Minibinder design against an EVE domain-containing protein

The target was an EVE domain-containing protein, possibly a single domain of a longer chain, and the binder was a 69-residue minibinder.

Target sequence: MSHWLIPANTKFYDVFSAFKQDETYWPVNARISSGDIVYIYLAAPYKQVGFICNVLTTDYNMDEIIDSVLPFIKGEASKGGPSKPFMKLKTVQSIPINENSVLSPKNLKQNGLNGMLMGARKLENNPELLNYIEKNLS

Starting binder: FLSVEEIASREFETKEDAVDLYASQYSEEIRRLRREVFEEVLREAPEAGVKEILSYLDAQSAFSFPLSN

The predicted pose of the binder on its target:
Amino acid sequence: MSHWLIPANTKFYDVFSAFKQDETYWPVNARISSGDIVYIYLAAPYKQVGFICNVLTTDYNMDEIIDSVLPFIKGEASKGGPSKPFMKLKTVQSIPINENSVLSPKNLKQNGLNGMLMGARKLENNPELLNYIEKNLS
Amino acid sequence: FLSVEEIASREFETKEDAVDLYASQYSEEIRRLRREVFEEVLREAPEAGVKEILSYLDAQSAFSFPLSN
Repeated sequence: MSHWLIPANTKFYDVFSAFKQDETYWPVNARISSGDIVYIYLAAPYKQVGFICNVLTTDYNMDEIIDSVLPFIKGEASKGGPSKPFMKLKTVQSIPINENSVLSPKNLKQNGLNGMLMGARKLENNPELLNYIEKNLS
Repeated sequence: FLSVEEIASREFETKEDAVDLYASQYSEEIRRLRREVFEEVLREAPEAGVKEILSYLDAQSAFSFPLSN
């Protein structure tokens, strides 16, 4: 079981509506496996962890999931887009938006997050940050 | 259609030129949103390279597709 921190931008996708569902889909941009934990970091303007998810299954293609994700896509979408792997996620906790969040970029940087979060990061490679995030959930 | 890797392998005078080429393959709405995100990257991570920036923009719009048929 691995723990991942993944940035999500709400300008392109209705992340809030999608992740409030019991199950939703997200692109697999790293070696993420079933049973892993994903922390969804909402990019600007929110700049905090917003959702905690269990990875249920992986290796979906767009054709398998398009009907489930289409309502949340912002802007133009086309049928039959590039083949990308997707994972099914179960949201287990939603974290309210708070400008003074303990899970803000300032607090994450003070507790082990180096640089801007520009991609998926395996938190086992940063145990200080992992411990901080886990202690401040709940 | 040019991939992130194909664009990142080219020489550009500025990072903005590379991002503009990448974004030109998408609708005007997506291009505007990507410019906003790119400007945030310049403020927050000015040292980020072209490939890292393009990879980030591509991942942030994972459900958006290029204009090509």

The site on the target included a loop bearing N9, K11 and F12, a largely aromatic patch of Y13, W26, P27 and F86, a long loop from I73 to K84, and the methionines M116 and M118. The binder met it with helices 3 and 4 and the loop after each. All structures and effects on binding here were computed, and none was measured. Each variant was made from the best design so far, called the working design, and compared with it.

1. Relative to the starting binder, R34→I was predicted to strengthen the interaction. Both side chains lay against target F12 from helix 3, and binder F65 gained a contact with target I66. A compact hydrocarbon may suit the phenyl ring better than a long, charged arginine does. This variant became the working design.

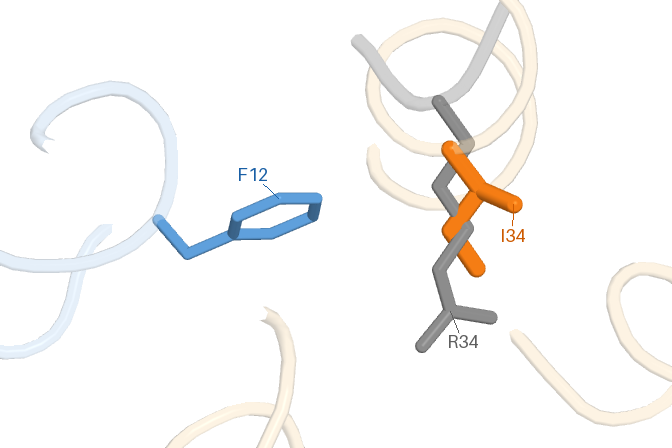
R34→I beside target F12, with the old side chain in gray, the new one in orange and target residues in blue. Throughout, dashed lines are the polar contacts of just the one model drawn; some don't hold up in repeat predictions, and the text doesn't count them.

2. Y56→V/F63→W/F65→H sent predicted binding far below that of the working design, and the variant was dropped. Y56 in helix 4 had covered target P7, M116 and M118. In the following loop, F63 had nestled among target Y13, W26, P27, V69 and F86, and F65 had touched target I66, I73, A77 and S78. The variant could not be placed reliably, so no single mutation could be blamed, though valine may have been too small or tryptophan too large.

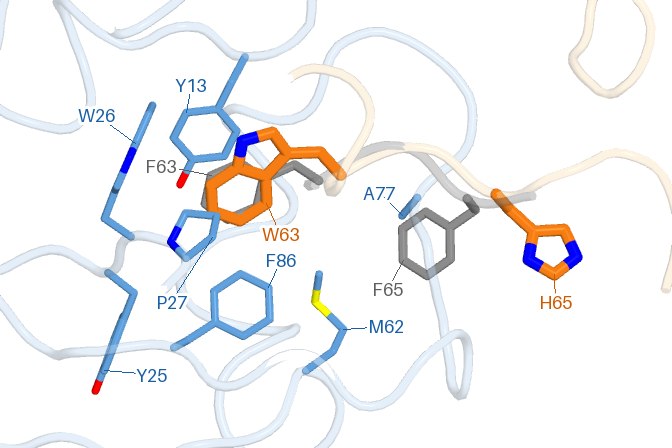
F63→W/F65→H with target Y13, W26, P27, M62 and F86.

3. With E36→R/A45→N/E52→D applied, binding was expected to weaken sharply, and the mutations were discarded. E36 had lain against target K11, A45 against target M116 and E52 against target M118. No dependable complex emerged. Possible causes included a positive charge next to the lysine and short polar groups next to the methionines.

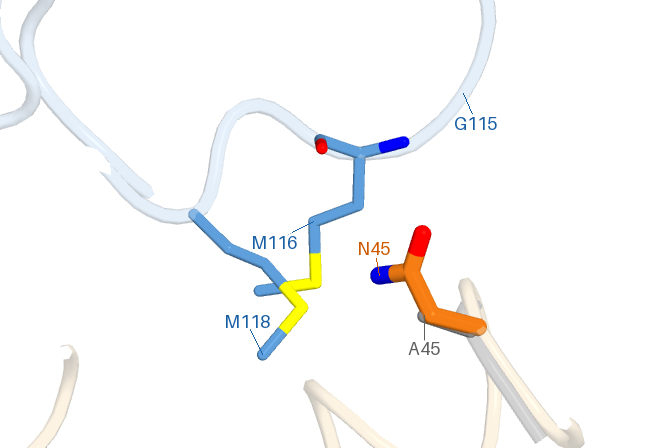
A45→N with target G115, M116 and M118, the variant laid onto the earlier design's pose.

4. The binder with E52→W was predicted to underperform the working design, which stayed in place. The glutamate in helix 4 had rested on target M118, whereas the variant's binding mode was uncertain. Methionine often pairs well with aromatic rings, but the indole may have been too bulky here.

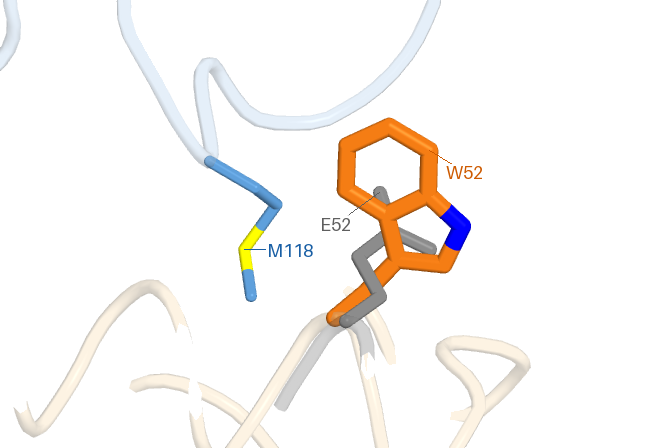
E52→W beside target M118.

5. With Y56→R/D58→Q/F65→Y present, the binder's modelled hold loosened greatly, and the variant was set aside. Its position on the target was unresolved. The mutations put a charge where Y56 had met target P7 and the methionines, removed the charge behind D58's salt bridge to target K84, and added a hydroxyl to a ring that had faced target I66 and I73. Their effects could not be separated.

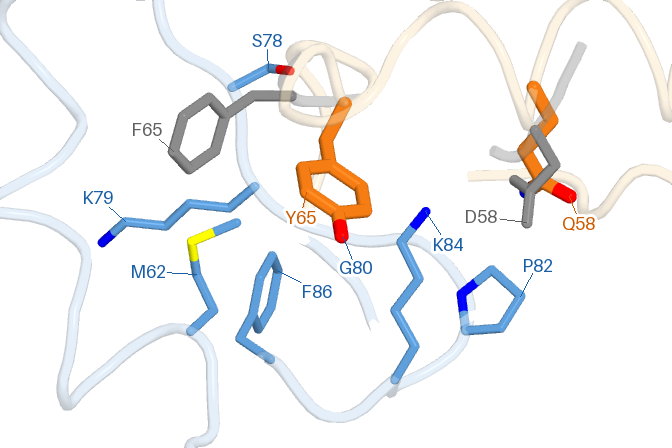
D58→Q/F65→Y with target M62, S78, P82, K84 and F86.

6. The A59→H/S61→A variant was predicted to associate more readily than the working design, and replaced it. In helix 4, A59 had only grazed target P27 and N29, while the longer histidine settled against N29. Alanine kept the serine's contact with target F12, and binder V37 also reached target K11. Added reach or a less polar neighbour for F12 could have helped, but neither mutation was tested alone.

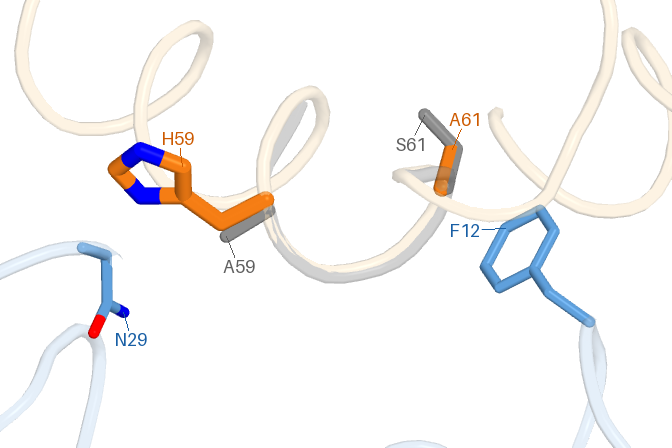
A59→H/S61→A with target F12 and N29.

7. Compared with the working design, L67→V made the computed interaction stronger and was kept. Neither residue, near the binder's C-terminus, touched the target consistently. Elsewhere, binder D58 gained a backbone hydrogen bond to target K84, and F65 left target I66 and A77. The loop may have resettled, but the contacts did not explain the gain.

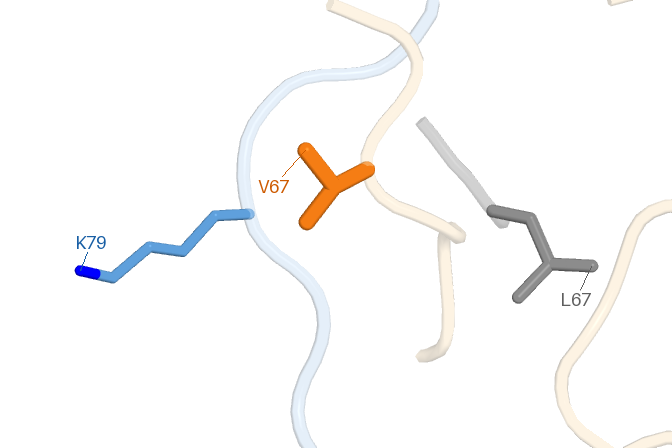
L67→V with target K79, the old binder laid onto the new pose.

8. I30→T left predicted binding about flat and was not adopted. The isoleucine in helix 3 had skimmed target F12 and K74 to E76, whereas threonine formed a hydrogen bond to the backbone of E76. Binder L33 gained contact with target K74, A62 with target F86, and E40 a hydrogen bond to target N9. However, binder E29 lost its own hydrogen bond to the E76 backbone, so one bond may simply have replaced another.

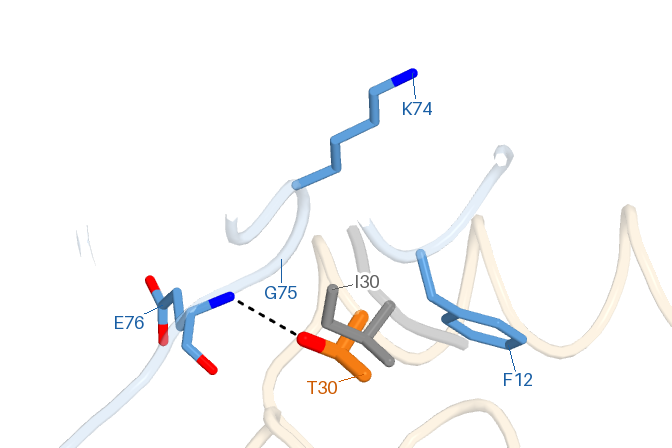
I30→T with target F12, K74, G75 and E76.

9. When I30→T/L33→I/F65→Q was applied, binding was expected to strengthen, and this became the working design. T30 again bonded to the backbone of target E76. L33 had touched only target F12, while I33 spanned K11, F12 and K74. F65 had lain against target S78 and G81, while Q65 touched S78 and K84 and made a backbone hydrogen bond to S78. Since I30→T alone had been neutral, the gain probably needed at least one of the other mutations.

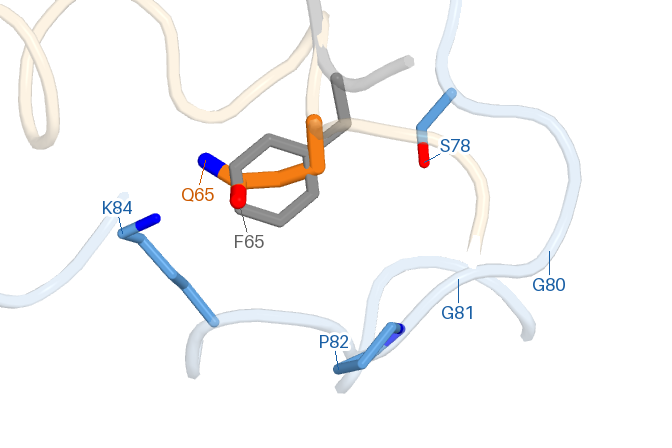
F65→Q with target S78, G80, G81, P82 and K84.

10. The binder with E36→A was predicted to roughly match the working design, so E36 stayed. The glutamate in helix 3 had leaned on target K11, which alanine hardly reached. That contact apparently contributed little.

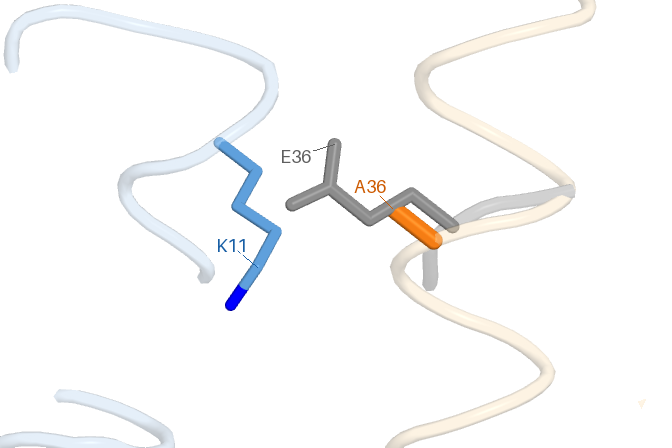
E36→A beside target K11.

11. With I33→E in place, the modelled hold on the target loosened markedly, and I33 was retained. Glutamate still touched target K11 and F12 but lost K74. Binder S27, E29 and T30 also lost their contacts with target G75 and E76, including the T30 hydrogen bond. A new salt bridge from binder E36 to target K11, and a T30 contact with F12, did not compensate. Despite the nearby lysines, a carboxylate was probably costly to bury against F12.

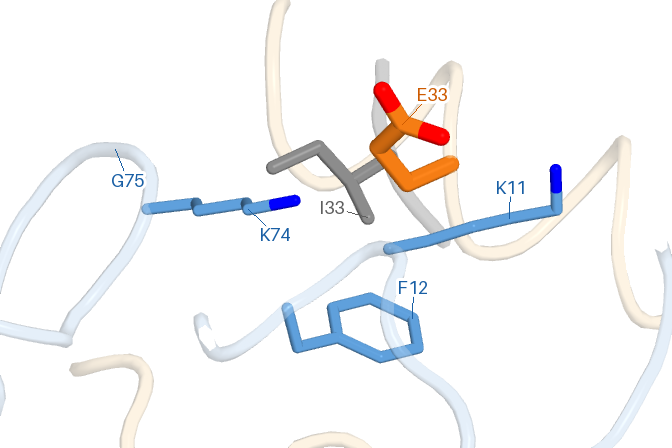
I33→E with target K11, F12, K74 and G75.

12. The E29→Y variant was predicted to associate less readily than the working design and went no further. The glutamate in helix 3 had touched target G75. Tyrosine reached K74 as well, and binder S68 gained a hydrogen bond to the backbone of target K79. But T30 lost its bond to target E76, and V37 lost contact with target N9 and K11, suggesting that the large ring displaced the helix.

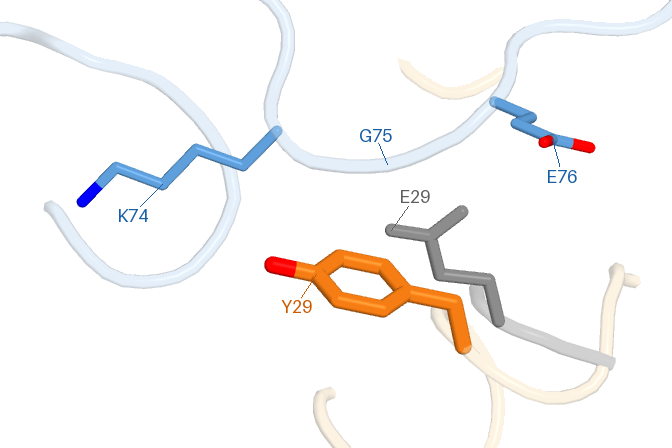
E29→Y with target K74, G75 and E76.

13. Relative to the working design, D17→A/E29→H made the predicted interaction neither stronger nor weaker, and was not taken forward. Position 17, in helix 2, had no lasting target contact in either form. H29 exchanged the contact with target G75 for a hydrogen bond to the backbone of target K74, while binder Q65 lost its bond to target S78. The smaller ring seemed easier to accommodate than tyrosine.

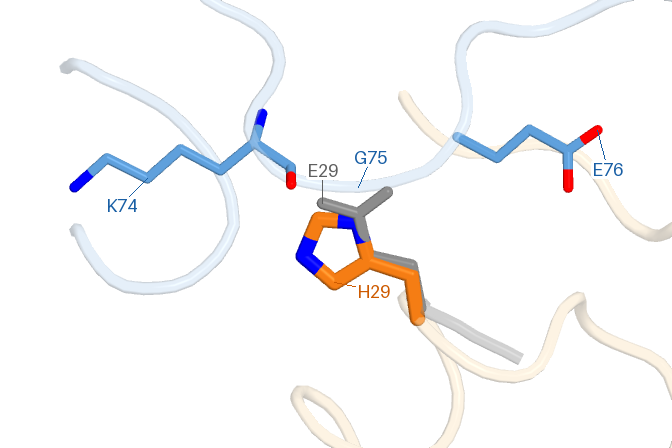
E29→H with target K74, G75 and E76.

14. I33→W/I53→A/S64→R lowered computed binding steeply and was rejected. W33 kept target K11 and F12 but lost K74, and position 53 only brushed target M118 before and after. S64 had been marginal to the long target loop, whereas R64 reached target F12, K74 and G75 and bonded to the K74 backbone. As with I33→E, binder S27, E29 and T30 lost their hold on target G75 and E76. Either large side chain may have crowded that corner, and I53→A could have loosened the binder's own fold.

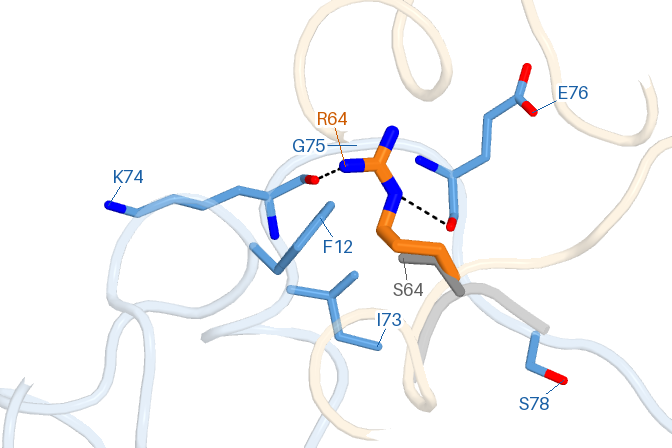
S64→R with target F12, I73, K74, G75, E76 and S78.

15. On applying I34→L, binding was expected to weaken, so I34 remained. Both isomers lay against target F12, and the contacts offered no explanation. Hydrophobicity alone evidently did not account for the preference, and isoleucine's branched shape may have fitted better.

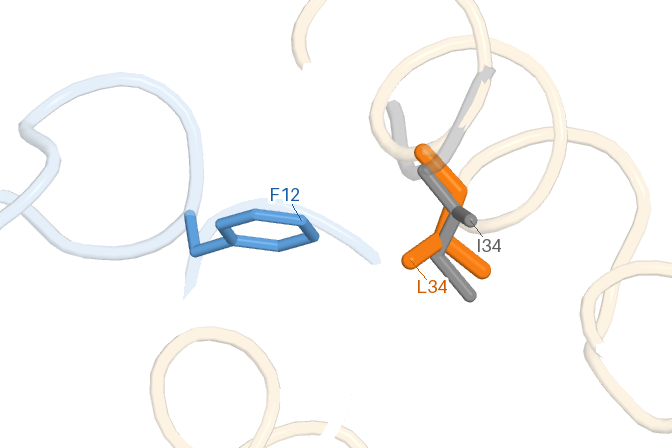
I34→L beside target F12.

16. The binder with E40→D was predicted to bind about as well as the working design, which was unchanged. The shorter acid in helix 3 kept the salt bridge to target K11 but gave up a hydrogen bond to target N9 and contact with target A44. Binder Q65 also lost its bond to target S78. New contacts may have offset this, including a salt bridge from binder E36 to K11 and a hydrogen bond from S64 to the target K74 backbone.

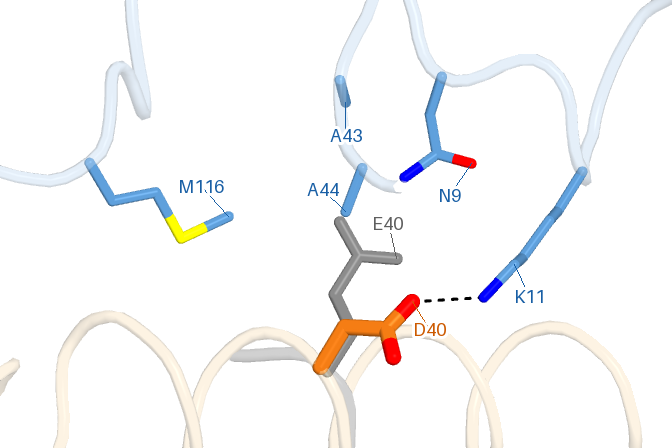
E40→D with target N9, K11, A43, A44 and M116.

17. With E44→D/E52→R/Y56→F present, the binder's hold was predicted to loosen severely, and the mutations were left out. D44 in helix 3 still touched target M116 but lost the salt bridge to target K47. R52 stayed on target M118 but brought its positive charge near target R121. F56 kept target P7 and M118, losing M116 and the tyrosine's hydrogen bond to target N9. Binder E40, V41 and A62 also lost contacts. Each mutation had a plausible cost, and none was isolated.

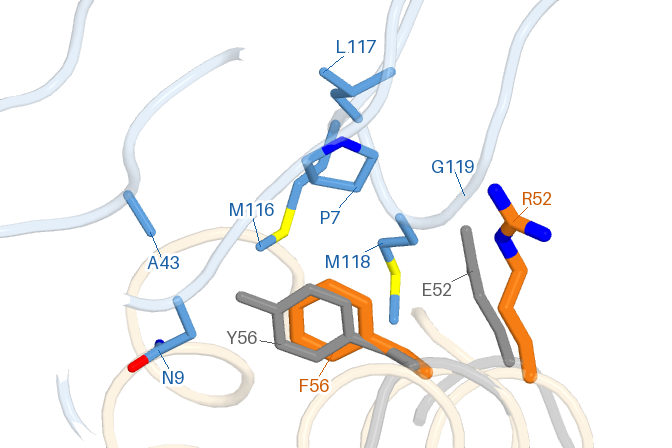
E52→R/Y56→F with target P7, N9, M116 and M118.

The best design overall was variant 9, which carried I30→T/L33→I/R34→I/A59→H/S61→A/F65→Q/L67→V. It had a confidently modelled interface and was predicted to bind far better than the starting binder.

Final binder: FLSVEEIASREFETKEDAVDLYASQYSEETRRIIREVFEEVLREAPEAGVKEILSYLDHQAAFSQPVSN

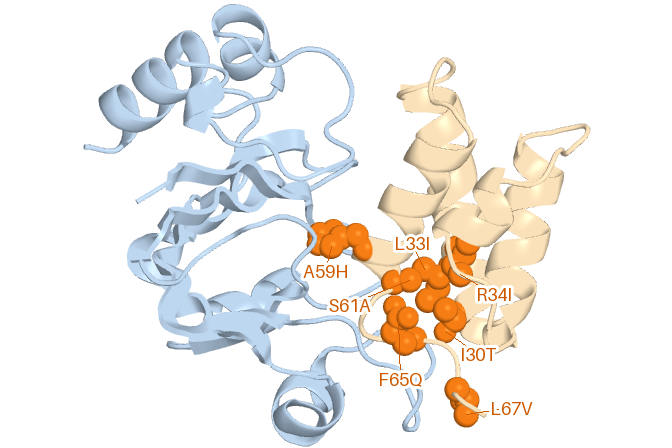
The final complex, with the target in pale blue, the binder in pale orange and side chains that differ from the start as orange spheres.

The predictions favored a compact, nonpolar surface around target F12, formed by binder I33, I34, V37 and A61, with Q60 bonding to the backbone of target P7 and N9. Isoleucine was preferred to glutamate at 33, and to both arginine and leucine at 34. They also favored keeping binder Y56 across target P7, M116 and M118, and F63 in the aromatic patch, although those residues were changed only alongside others.

Around this core, the favored design placed binder T30 by the backbone of target E76, H59 by target P27 and N29, and Q65 by target S78, with V67 helping for unclear reasons. Binder acids at 40, 44 and 58 paired with target K11, K47 and K84. Either acid served at 40, and E36 was dispensable. The predictions argued against tyrosine at 29, tryptophan at 52 and a negative charge at 33, and less certainly against a positive charge near target R121. New contacts did not rescue variants in which helix 3 lost its hydrogen bond to target E76.